# An antibody Fv against a MORN repeat-containing protein from Moraxella bovoculi

The surface covered by the binder was built mostly from loops, including a short proline-rich segment and a glycine-containing stretch, beside a patch of aromatic side chains. It belonged to a MORN repeat-containing protein from Moraxella bovoculi, of which the sequence used may be a single domain. All structures and judgements of binding were computed, and none was checked by experiment.

Target sequence: MLAGAVHAKELPERFNELIRTDEGCYLNNSFPKPKETASWTGGCVDGWADGFGVMRWHSDGVLTETYVGEYKKGRINGVGQYTW

Starting Fv: VH: EVQLVQSGPELKKPGASVKVSCKASGYTFTSYYMNWVRQAPGQGLEWMGWIQTDSGEPTYADDFKGRFVFSLDTSVSTAYLQISSLKAEDTAVYYCERVSPSSNWGQGTLVTVSS VL: DIQVTQSPSSLSASVGDRVTITCITSTDEYSDINWYQQKPGKVPKLLISGAFILHPGVPSRFSGSGSGTDFTLTISSLQPEDVATYYCLQSYVGILTFGQGTKVEIK

Structure prediction before any mutation:
């Protein structure tokens, strides 16, 4: 099932700084980087990373950041455990 | 060690132009965007925009579309802010900041515009 | 039009007091909040990212919290070295917006 996140991906002028995880979830990105990718083990709700999981960030294929905890509407939602 | 070293203070007259430099070291310059942030005397911080250091594509906040131009020279790992047609209200400290969770700031460049 | 409202604009408190600074965003969609400290005459310093995540080296008396559009920076026991102006920074779809700042002084 393809949710509204596909439409958000197709609006590049305002959404080119959003990251789409390998699983297809979107999240807000305060620290965008060239060639940045992310993976998320938690859920997607209405296209957004949501629920408990592990977010892993890569820059040019190298793991740079890990967050274990809760996301809501594509942003961190709780203290969790963040490593960078 | 990541360092951002900015050019020295500038004293300009209205109508002139200024170009502030921000030289980066201690990391791969093209791997991080560069923020520009303004702080007028006694005032708060204002995000001016950023430049993508791999492509050179800038993004400007609405209030900074026009006379403010971001540019790069990747051969010397340097970002630039150019302000044309200077006005008295452009008097401020201008910071570069590497866009990263580690949050590295330049020391700031005071630009004073006075007749 | 993206708005971030920070309150109070200034405060004076005694050493040991609990200090609370709030940041209210115009929307919770796509939003993220960072908190910065700027001591007099110094460059800004990131304290908290992602509303909750304390940056390494920041004293544990600082904490962040948030719910919906309301975000809070708390200093549990104010110290003399905490005299500074504090800013929240909202990130919304590639646009960053600083709050107006909160100047914290010791009485």
């Amino acid at each position: 099932m393809l949710a509204g996140a596909v439409h958000a991906k197709e609006l590049p002028e305002r959404f080119n700084e959003l990251i789409r995880t390998d699983e297809g979830c979107y999240l807000n990105n305060s620290f965008p980087k060239p060639k940045e990718t992310a993976s998320w083990t938690g859920g997607c709700v209405d296209g957004w990373a949501d629920g408990f999981g592990v977010m892993r960030w890569h820059s040019d294929g190298v793991l740079t950041e890990t967050y274990v905890g809760e996301y809501k509407k594509g942003r961190i939602n709780g203290v969790g455990q963040y490593t960078w | 060690e990541v360092q951002l070293v900015q050019s020295g203070p500038e004293l300009k007259k209205p109508g002139a132009s200024v170009k502030v430099s921000c030289k980066a070291s201690g990391y791969t310059f093209t791997s991080y965007y560069m923020n520009w942030v303004r702080q007028a005397p006694g005032q708060g911080l204002e995000w001016m925009g950023w430049i993508q250091t791999d492509s050179g594509e800038p993004t400007y906040a609405d209030d900074f579309k026009g006379r403010f131009v971001f540019s790069l020279d990747t051969s010397v790992s340097t970002a630039y802010l150019q302000i044309s047609s200077l006005k008295a209200e452009d008097t401020a400290v201008y910071y570069c900041e590497r866009v990263s969770p580690s949050s590295n700031w330049g020391q700031g460049t005071l630009v004073t515009v006075s007749s | 039009d993206i708005q971030v409202t920070q309150s109070p604009s200034s405060l004076s408190a005694s050493v040991g007091d609990r200090v609370t600074i709030t940041c209210i965003t115009s929307t919770d969609e796509y939003s993220d909040i960072n908190w910065y400290q700027q001591k007099p005459g110094k460059v800004p310093k990131l304290l908290i990212s992602g509303a909750f995540i304390l940056h390494p080296g920041v004293p544990s008396r600082f904490s962040g919290s948030g719910s919906g559009t309301d975000f809070t920076l708390t200093i549990s026991s104010l110290q003399p070295e905490d005299v500074a102006t504090y800013y929240c920074l909202q990130s919304y779809v590639g646009i960053l917006t600083f709050g107006q700042g909160t100047k914290v002084e010791i009485k």

Numbering is sequential along each chain and follows no antibody scheme. Binder residues are marked VH or VL, and unmarked residues are the target's. Each candidate was made from, and compared with, the working design, meaning the best found up to that point.

## The VL loops from Asn28 to Trp84

The first candidate was VL Tyr30His + Asp32Lys + Ser91Gly. In CDR-L1, VL Tyr30 had rested on Trp48 and made a backbone hydrogen bond to Asn28, while VL Asp32 only grazed Asn28, Ser30 and Arg75. VL Ser91, in CDR-L3, had hydrogen-bonded to Asn28 and lain against Ser30. The candidate ranked far worse, and no reliable pose emerged. Weakened packing, a lysine near Arg75 and a more flexible backbone could each have contributed.

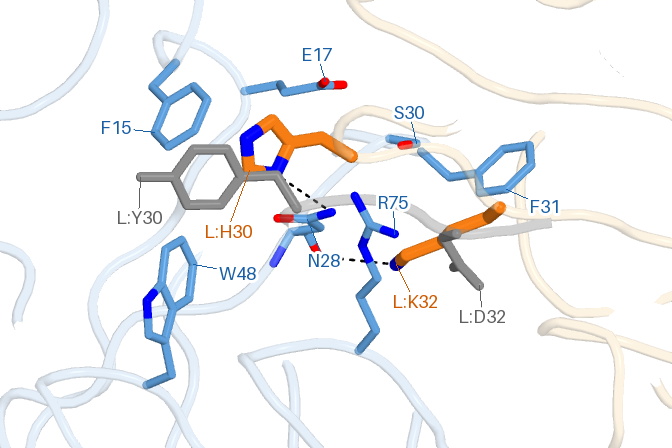
VL Tyr30His and Asp32Lys are shown near Asn28, Ser30, Trp48 and Arg75, with old side chains gray, new ones orange and target residues blue. Throughout, dashed lines are the polar contacts of just the one model drawn; only those that persist from model to model count as bonds in the text.

VL His55Thr replaced a CDR-L2 residue that lay against Trp84. Predicted affinity was essentially unchanged, and the starting design was kept. The threonine made no lasting contact, and VL Phe52 lost Val79, but VL Asn34 reached Phe31. The histidine's packing therefore seemed dispensable.

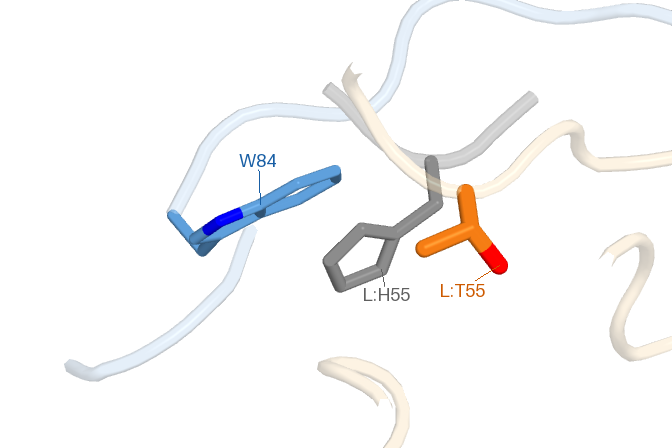
VL His55Thr is shown beside Trp84.

VL His55Glu put an acid in place of the same histidine against Trp84. The predicted effect was negative. The contacts changed much as with threonine, except that VL Ile53 also lost Trp84. A negative charge probably sat poorly beside this aromatic patch.

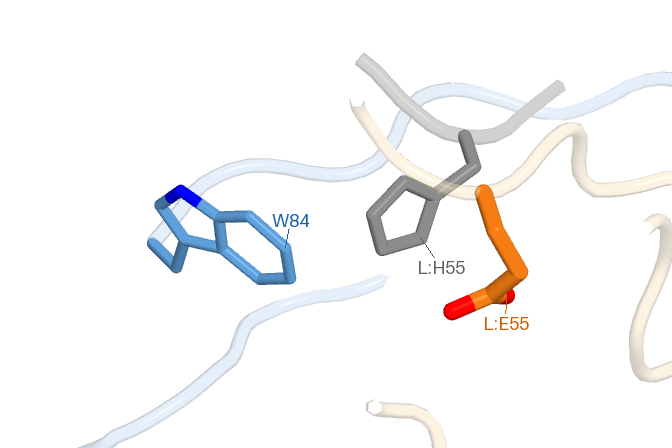
VL His55Glu is shown with Trp84.

VL Ile53Leu altered the branching of a CDR-L2 side chain packed against Tyr67, Tyr82 and Trp84. It ranked about level and was not retained. Leucine kept the tyrosines and exchanged Trp84 for Ile76 and Gly80. VH Pro101 reached Tyr82 and Trp84, and VL Tyr30 bonded to the Glu10 backbone. Either aliphatic shape apparently served.

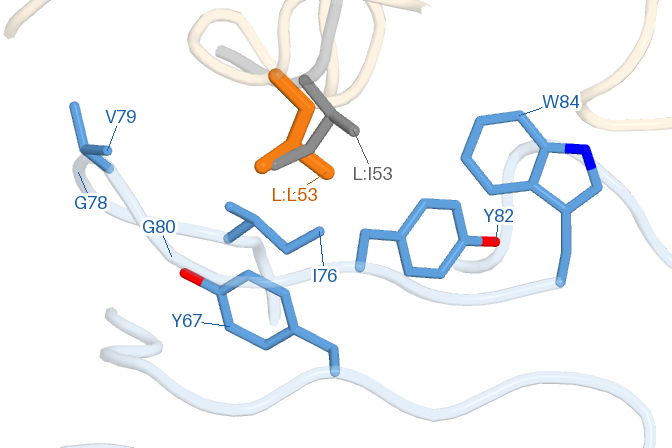
VL Ile53Leu is shown among Tyr67, Ile76, Gly80, Tyr82 and Trp84.

VH Gln52Asn + VL Ile53Asn + VL Ser91Asp combined changes in CDR-H2, CDR-L2 and CDR-L3. VH Gln52 had scarcely reached Glu17, VL Ile53 had lain on the aromatic patch, and VL Ser91 had engaged Asn28 and Ser30. The modelled interaction got stronger, and this became the working design.

VH Asn52 now packed against Pro34, and VL Asn53 hydrogen-bonded to Tyr67 and the Gly80 backbone. VL Asp91 kept its backbone bond to Asn28 and hydrogen-bonded to Ser30. In addition, VH Pro101 gained Trp84, and VL Tyr30 gained Leu11 and Pro12. Short polar side chains plausibly suited these exposed hydroxyl and backbone groups, although no single substitution could be credited.

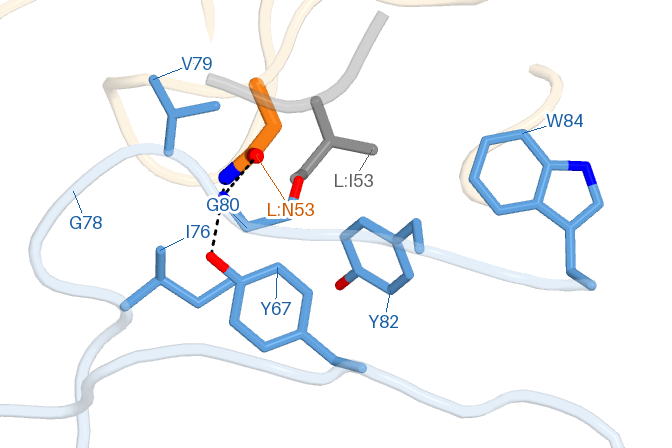
VL Ile53Asn is shown with Tyr67, Gly80, Tyr82 and Trp84.

## The proline loop and the Gly78 stretch

The next candidate was VH Tyr33Thr + VL Tyr30Leu + VL Ile95Val. VH Tyr33, in CDR-H1, had covered Pro32, Lys33 and Pro34. VL Tyr30 had touched Leu11, Pro12, Trp48 and Asn28, and VL Ile95 had leaned on Arg14. The combination was inferior by the score. VH Thr33 offered only a hydrogen bond to the Pro32 backbone, VL Leu30 merely brushed Arg75, and VL Val95 stayed on Arg14. The loss of broad aromatic faces was the likeliest cause.

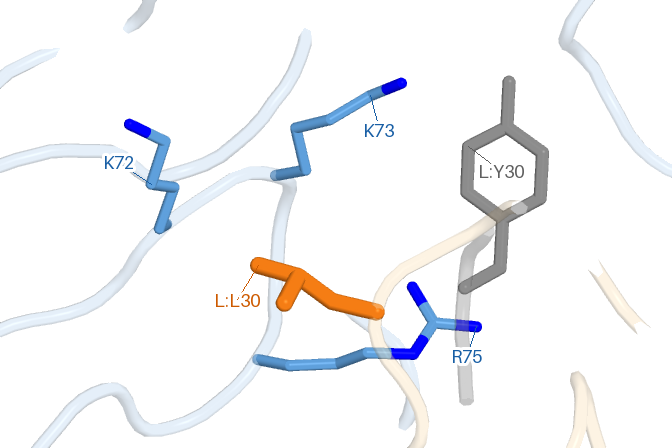
VL Tyr30Leu is shown near Lys72, Lys73 and Arg75, with the old binder laid onto the new pose.

VL Phe52Leu exchanged a CDR-L2 ring that lay along Asn77, Gly78 and Val79. Predicted affinity fell. Leucine found no stable partner and the pose shifted, taking VH Pro101 off Glu65 and Trp84, and VL Tyr30 off Leu11. A new salt bridge from VL Asp32 to Arg75 did not compensate. Glycine leaves the backbone exposed, and a flat ring probably covered it better than a branched chain.

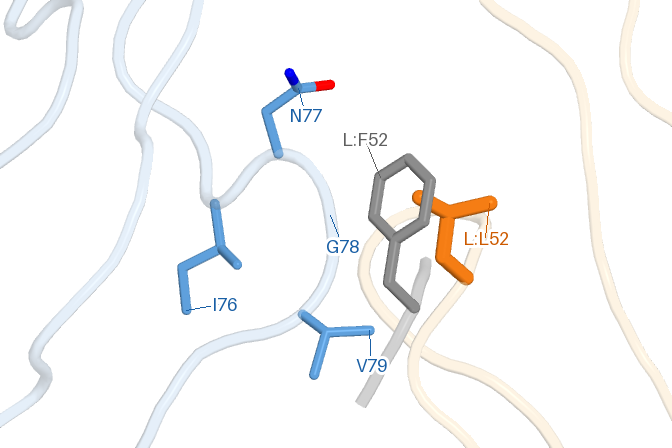
VL Phe52Leu is shown against Ile76, Asn77, Gly78 and Val79.

## Around Phe31

VH Pro101Trp enlarged a CDR-H3 residue that touched Phe31, Glu65 and Trp84. The predicted effect was neutral, so proline stayed. Tryptophan kept those partners and added Trp57, Tyr67 and Tyr82, while VL Tyr92 lost Pro12. The site evidently had room, but extra packing alone seemed to bring little.

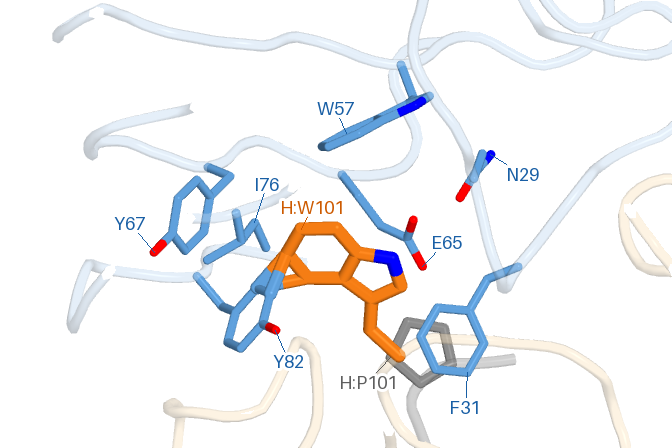
VH Pro101Trp is shown among Phe31, Trp57, Glu65, Tyr67 and Tyr82.

VL Asp32Phe introduced a ring where the aspartate had lain against Arg75. The candidate ranked much the same and was set aside. Phenylalanine packed against Ser30, Phe31 and Ile76, but the hydrogen bonds from VL Ser31 to Arg75 and from VL Asn53 to Tyr67 disappeared. These gains and losses may have cancelled.

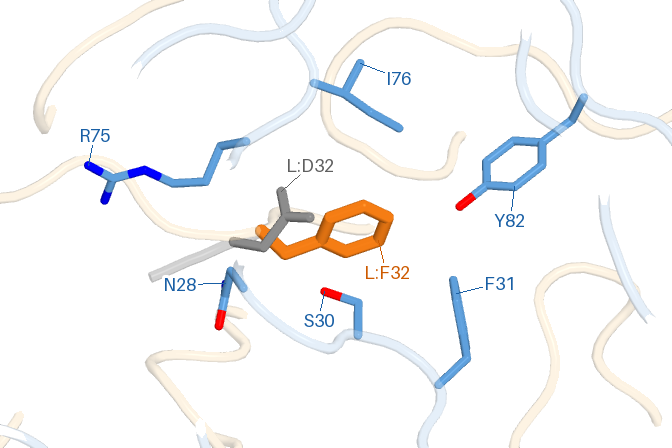
VL Asp32Phe is shown with Ser30, Phe31, Arg75 and Ile76.

## VH at Pro32 to Pro34 and VL at Gly78

VH Asn52Leu changed the CDR-H2 residue resting against Pro34. It was far inferior by the score, and the complex could not be modelled with confidence. Since the starting glutamine had been tolerated, size alone was an unlikely explanation. A polar amide may have helped to maintain this part of the binding surface.

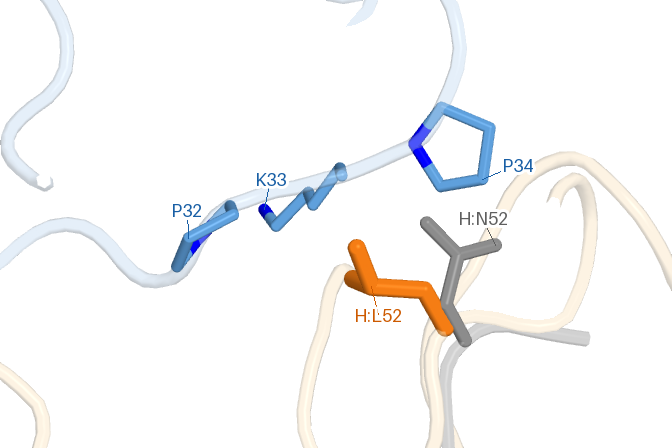
VH Asn52Leu is shown beside Pro32, Lys33 and Pro34.

In VH Tyr32Trp + VH Tyr33Phe + VL Phe52Met, the original residues had packed against Lys33, the Pro32 to Pro34 segment and the Asn77 to Val79 stretch, respectively. The modelled interaction got weaker. The new VH rings preserved their contacts, whereas VL Met52 reached only Gly78 and Val79. VL Tyr30 lost Leu11 and Asn28, and VL Asn53 lost its bond to Tyr67. Removal of the VL ring was a plausible cause, though the VH changes could not be excluded.

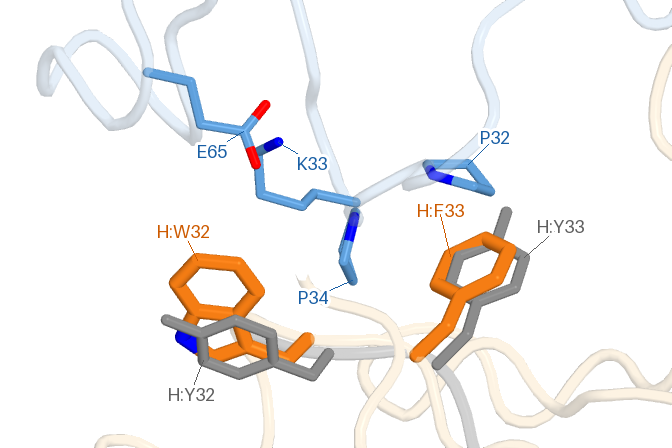
VH Tyr33Phe and Tyr32Trp are shown with Pro32, Lys33, Pro34 and Glu65.

VH Tyr33Glu replaced the ring spanning Pro32, Lys33 and Pro34 with a carboxylate. The predicted effect was strongly negative, and no trustworthy pose remained. Although the nearby lysine might seem to invite an acid, prolines stack well on aromatic rings, and that packing probably mattered more.

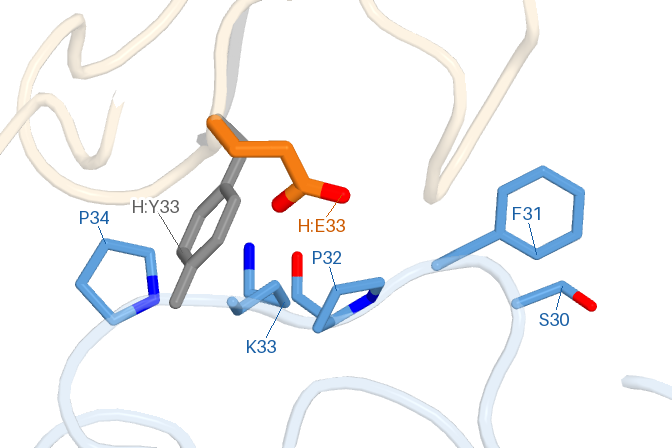
VH Tyr33Glu is shown near Pro32, Lys33 and Pro34, with the variant laid onto the earlier design's pose.

Next came VH Ser31Trp + VL Ser31Glu + VL Phe52Ile. VH Ser31 had only skimmed Lys33 and Pro34, VL Ser31 had made a backbone hydrogen bond to Arg75, and VL Phe52 had covered Asn77 to Val79. This candidate ranked worse. VH Trp31 reached Ser59 and Val62, and VL Glu31 kept the backbone bond. However, VL Ile52 lost Val79, and VL Tyr30 lost Leu11, Pro12 and Asn28. New packing at the periphery apparently failed to offset a looser VL fit.

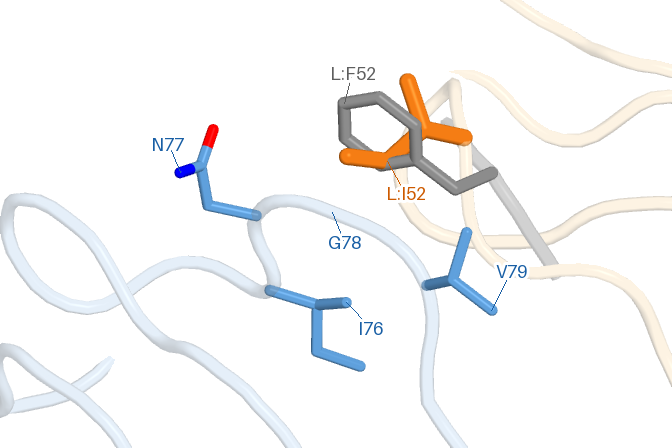
VL Phe52Ile is shown along Ile76, Asn77, Gly78 and Val79.

VH Tyr32Glu + VH Asn52Ala + VL Phe52Arg altered residues that had packed against Lys33, Pro34 and the Gly78 stretch, respectively. Predicted affinity fell sharply, with no dependable pose to inspect. Replacing rings with charges while removing the amide may have undermined both loop contacts at once.

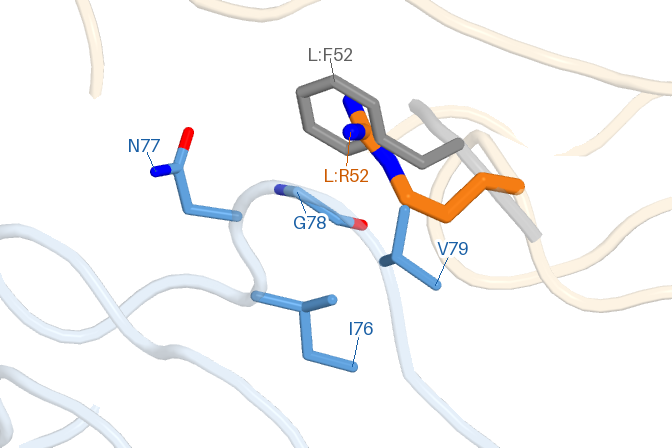
VL Phe52Arg is shown with Ile76, Asn77, Gly78 and Val79.

## The aromatic patch and its polar border

VH Pro101Arg placed a long, positive side chain where proline had touched Phe31, Glu65 and Trp84. The predicted effect was positive, and the candidate became the working design. Arginine kept those contacts, formed a salt bridge with Glu65, and both packed against and hydrogen-bonded to Tyr82. VL Asn34 and VL Leu46 also met Phe31, and VL Asn53 met Tyr82. Because tryptophan had filled this site without benefit, the gain probably came from pairing with its acid and hydroxyl groups.

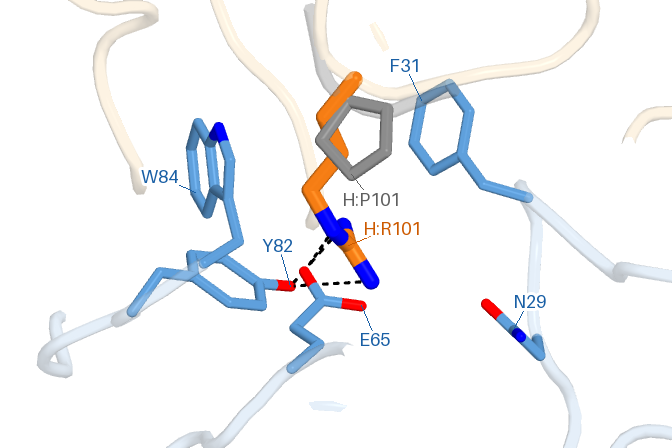
VH Pro101Arg is shown among Asn29, Phe31, Glu65, Tyr82 and Trp84.

VL Asp32Ser shortened a residue that by then hydrogen-bonded to Ser30. The modelled interaction held steady, and aspartate was kept. Serine made the same bond, although VL Asp28 lost its backbone bond to Arg75. As with phenylalanine, the charge appeared unnecessary.

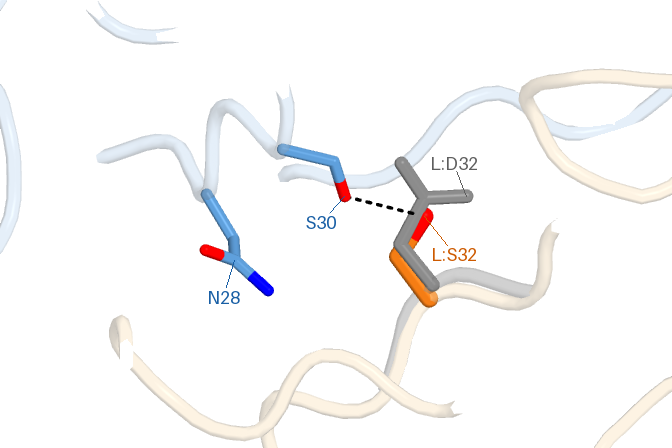
VL Asp32Ser is shown beside Asn28 and Ser30.

VL His55Ala trimmed the CDR-L2 histidine, which no longer made any persistent contact with the target. The candidate was superior by the score and became the working design. Alanine made no steady contact either, so the contacts did not explain the gain. A small, neutral residue may have eased local packing, but threonine and glutamate had been tried in an earlier background and were not directly comparable.

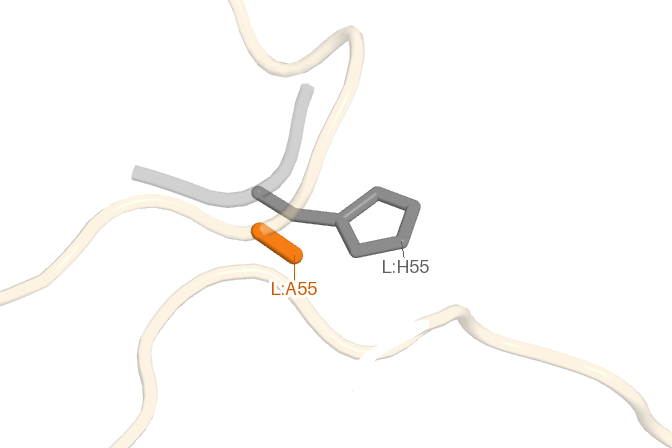
VL His55Ala is shown with no target residue close enough to be drawn.

## The interface as a whole

The best design carried VH Gln52Asn + Pro101Arg and VL Ile53Asn + His55Ala + Ser91Asp. It ranked far better than the starting Fv, and its interface was predicted with confidence.

Final Fv: VH: EVQLVQSGPELKKPGASVKVSCKASGYTFTSYYMNWVRQAPGQGLEWMGWINTDSGEPTYADDFKGRFVFSLDTSVSTAYLQISSLKAEDTAVYYCERVSRSSNWGQGTLVTVSS VL: DIQVTQSPSSLSASVGDRVTITCITSTDEYSDINWYQQKPGKVPKLLISGAFNLAPGVPSRFSGSGSGTDFTLTISSLQPEDVATYYCLQDYVGILTFGQGTKVEIK

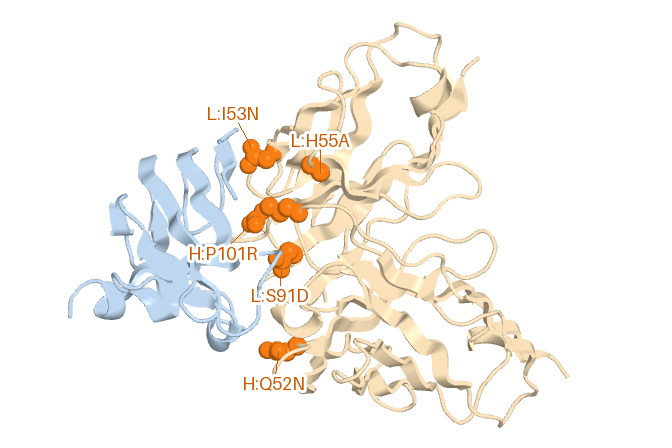
The whole final complex is shown with the target pale blue, the binder pale orange and side chains differing from the start as orange spheres.

The predictions favored aromatic rings at VH 33, over Pro32 to Pro34, and at VL 52, along Ile76 to Val79. They also supported keeping VL Tyr30 against Leu11, Pro12 and Trp48, although it was only changed in combinations. At VH 101 they preferred arginine, which could pair with Glu65 while lying among Phe31, Tyr82 and Trp84.

Short polar residues were favored as a group: asparagine at VH 52 beside Pro34, asparagine at VL 53 facing Tyr67 and Gly80, and aspartate at VL 91 facing Asn28 and Ser30. VL 55 did best as alanine, and VL 32 tolerated both serine and phenylalanine. The predictions argued against glutamate at VH 33 or VL 55, leucine at VH 52 and loss of the ring at VL 52, and they gave little reward for bulk added without a polar partner.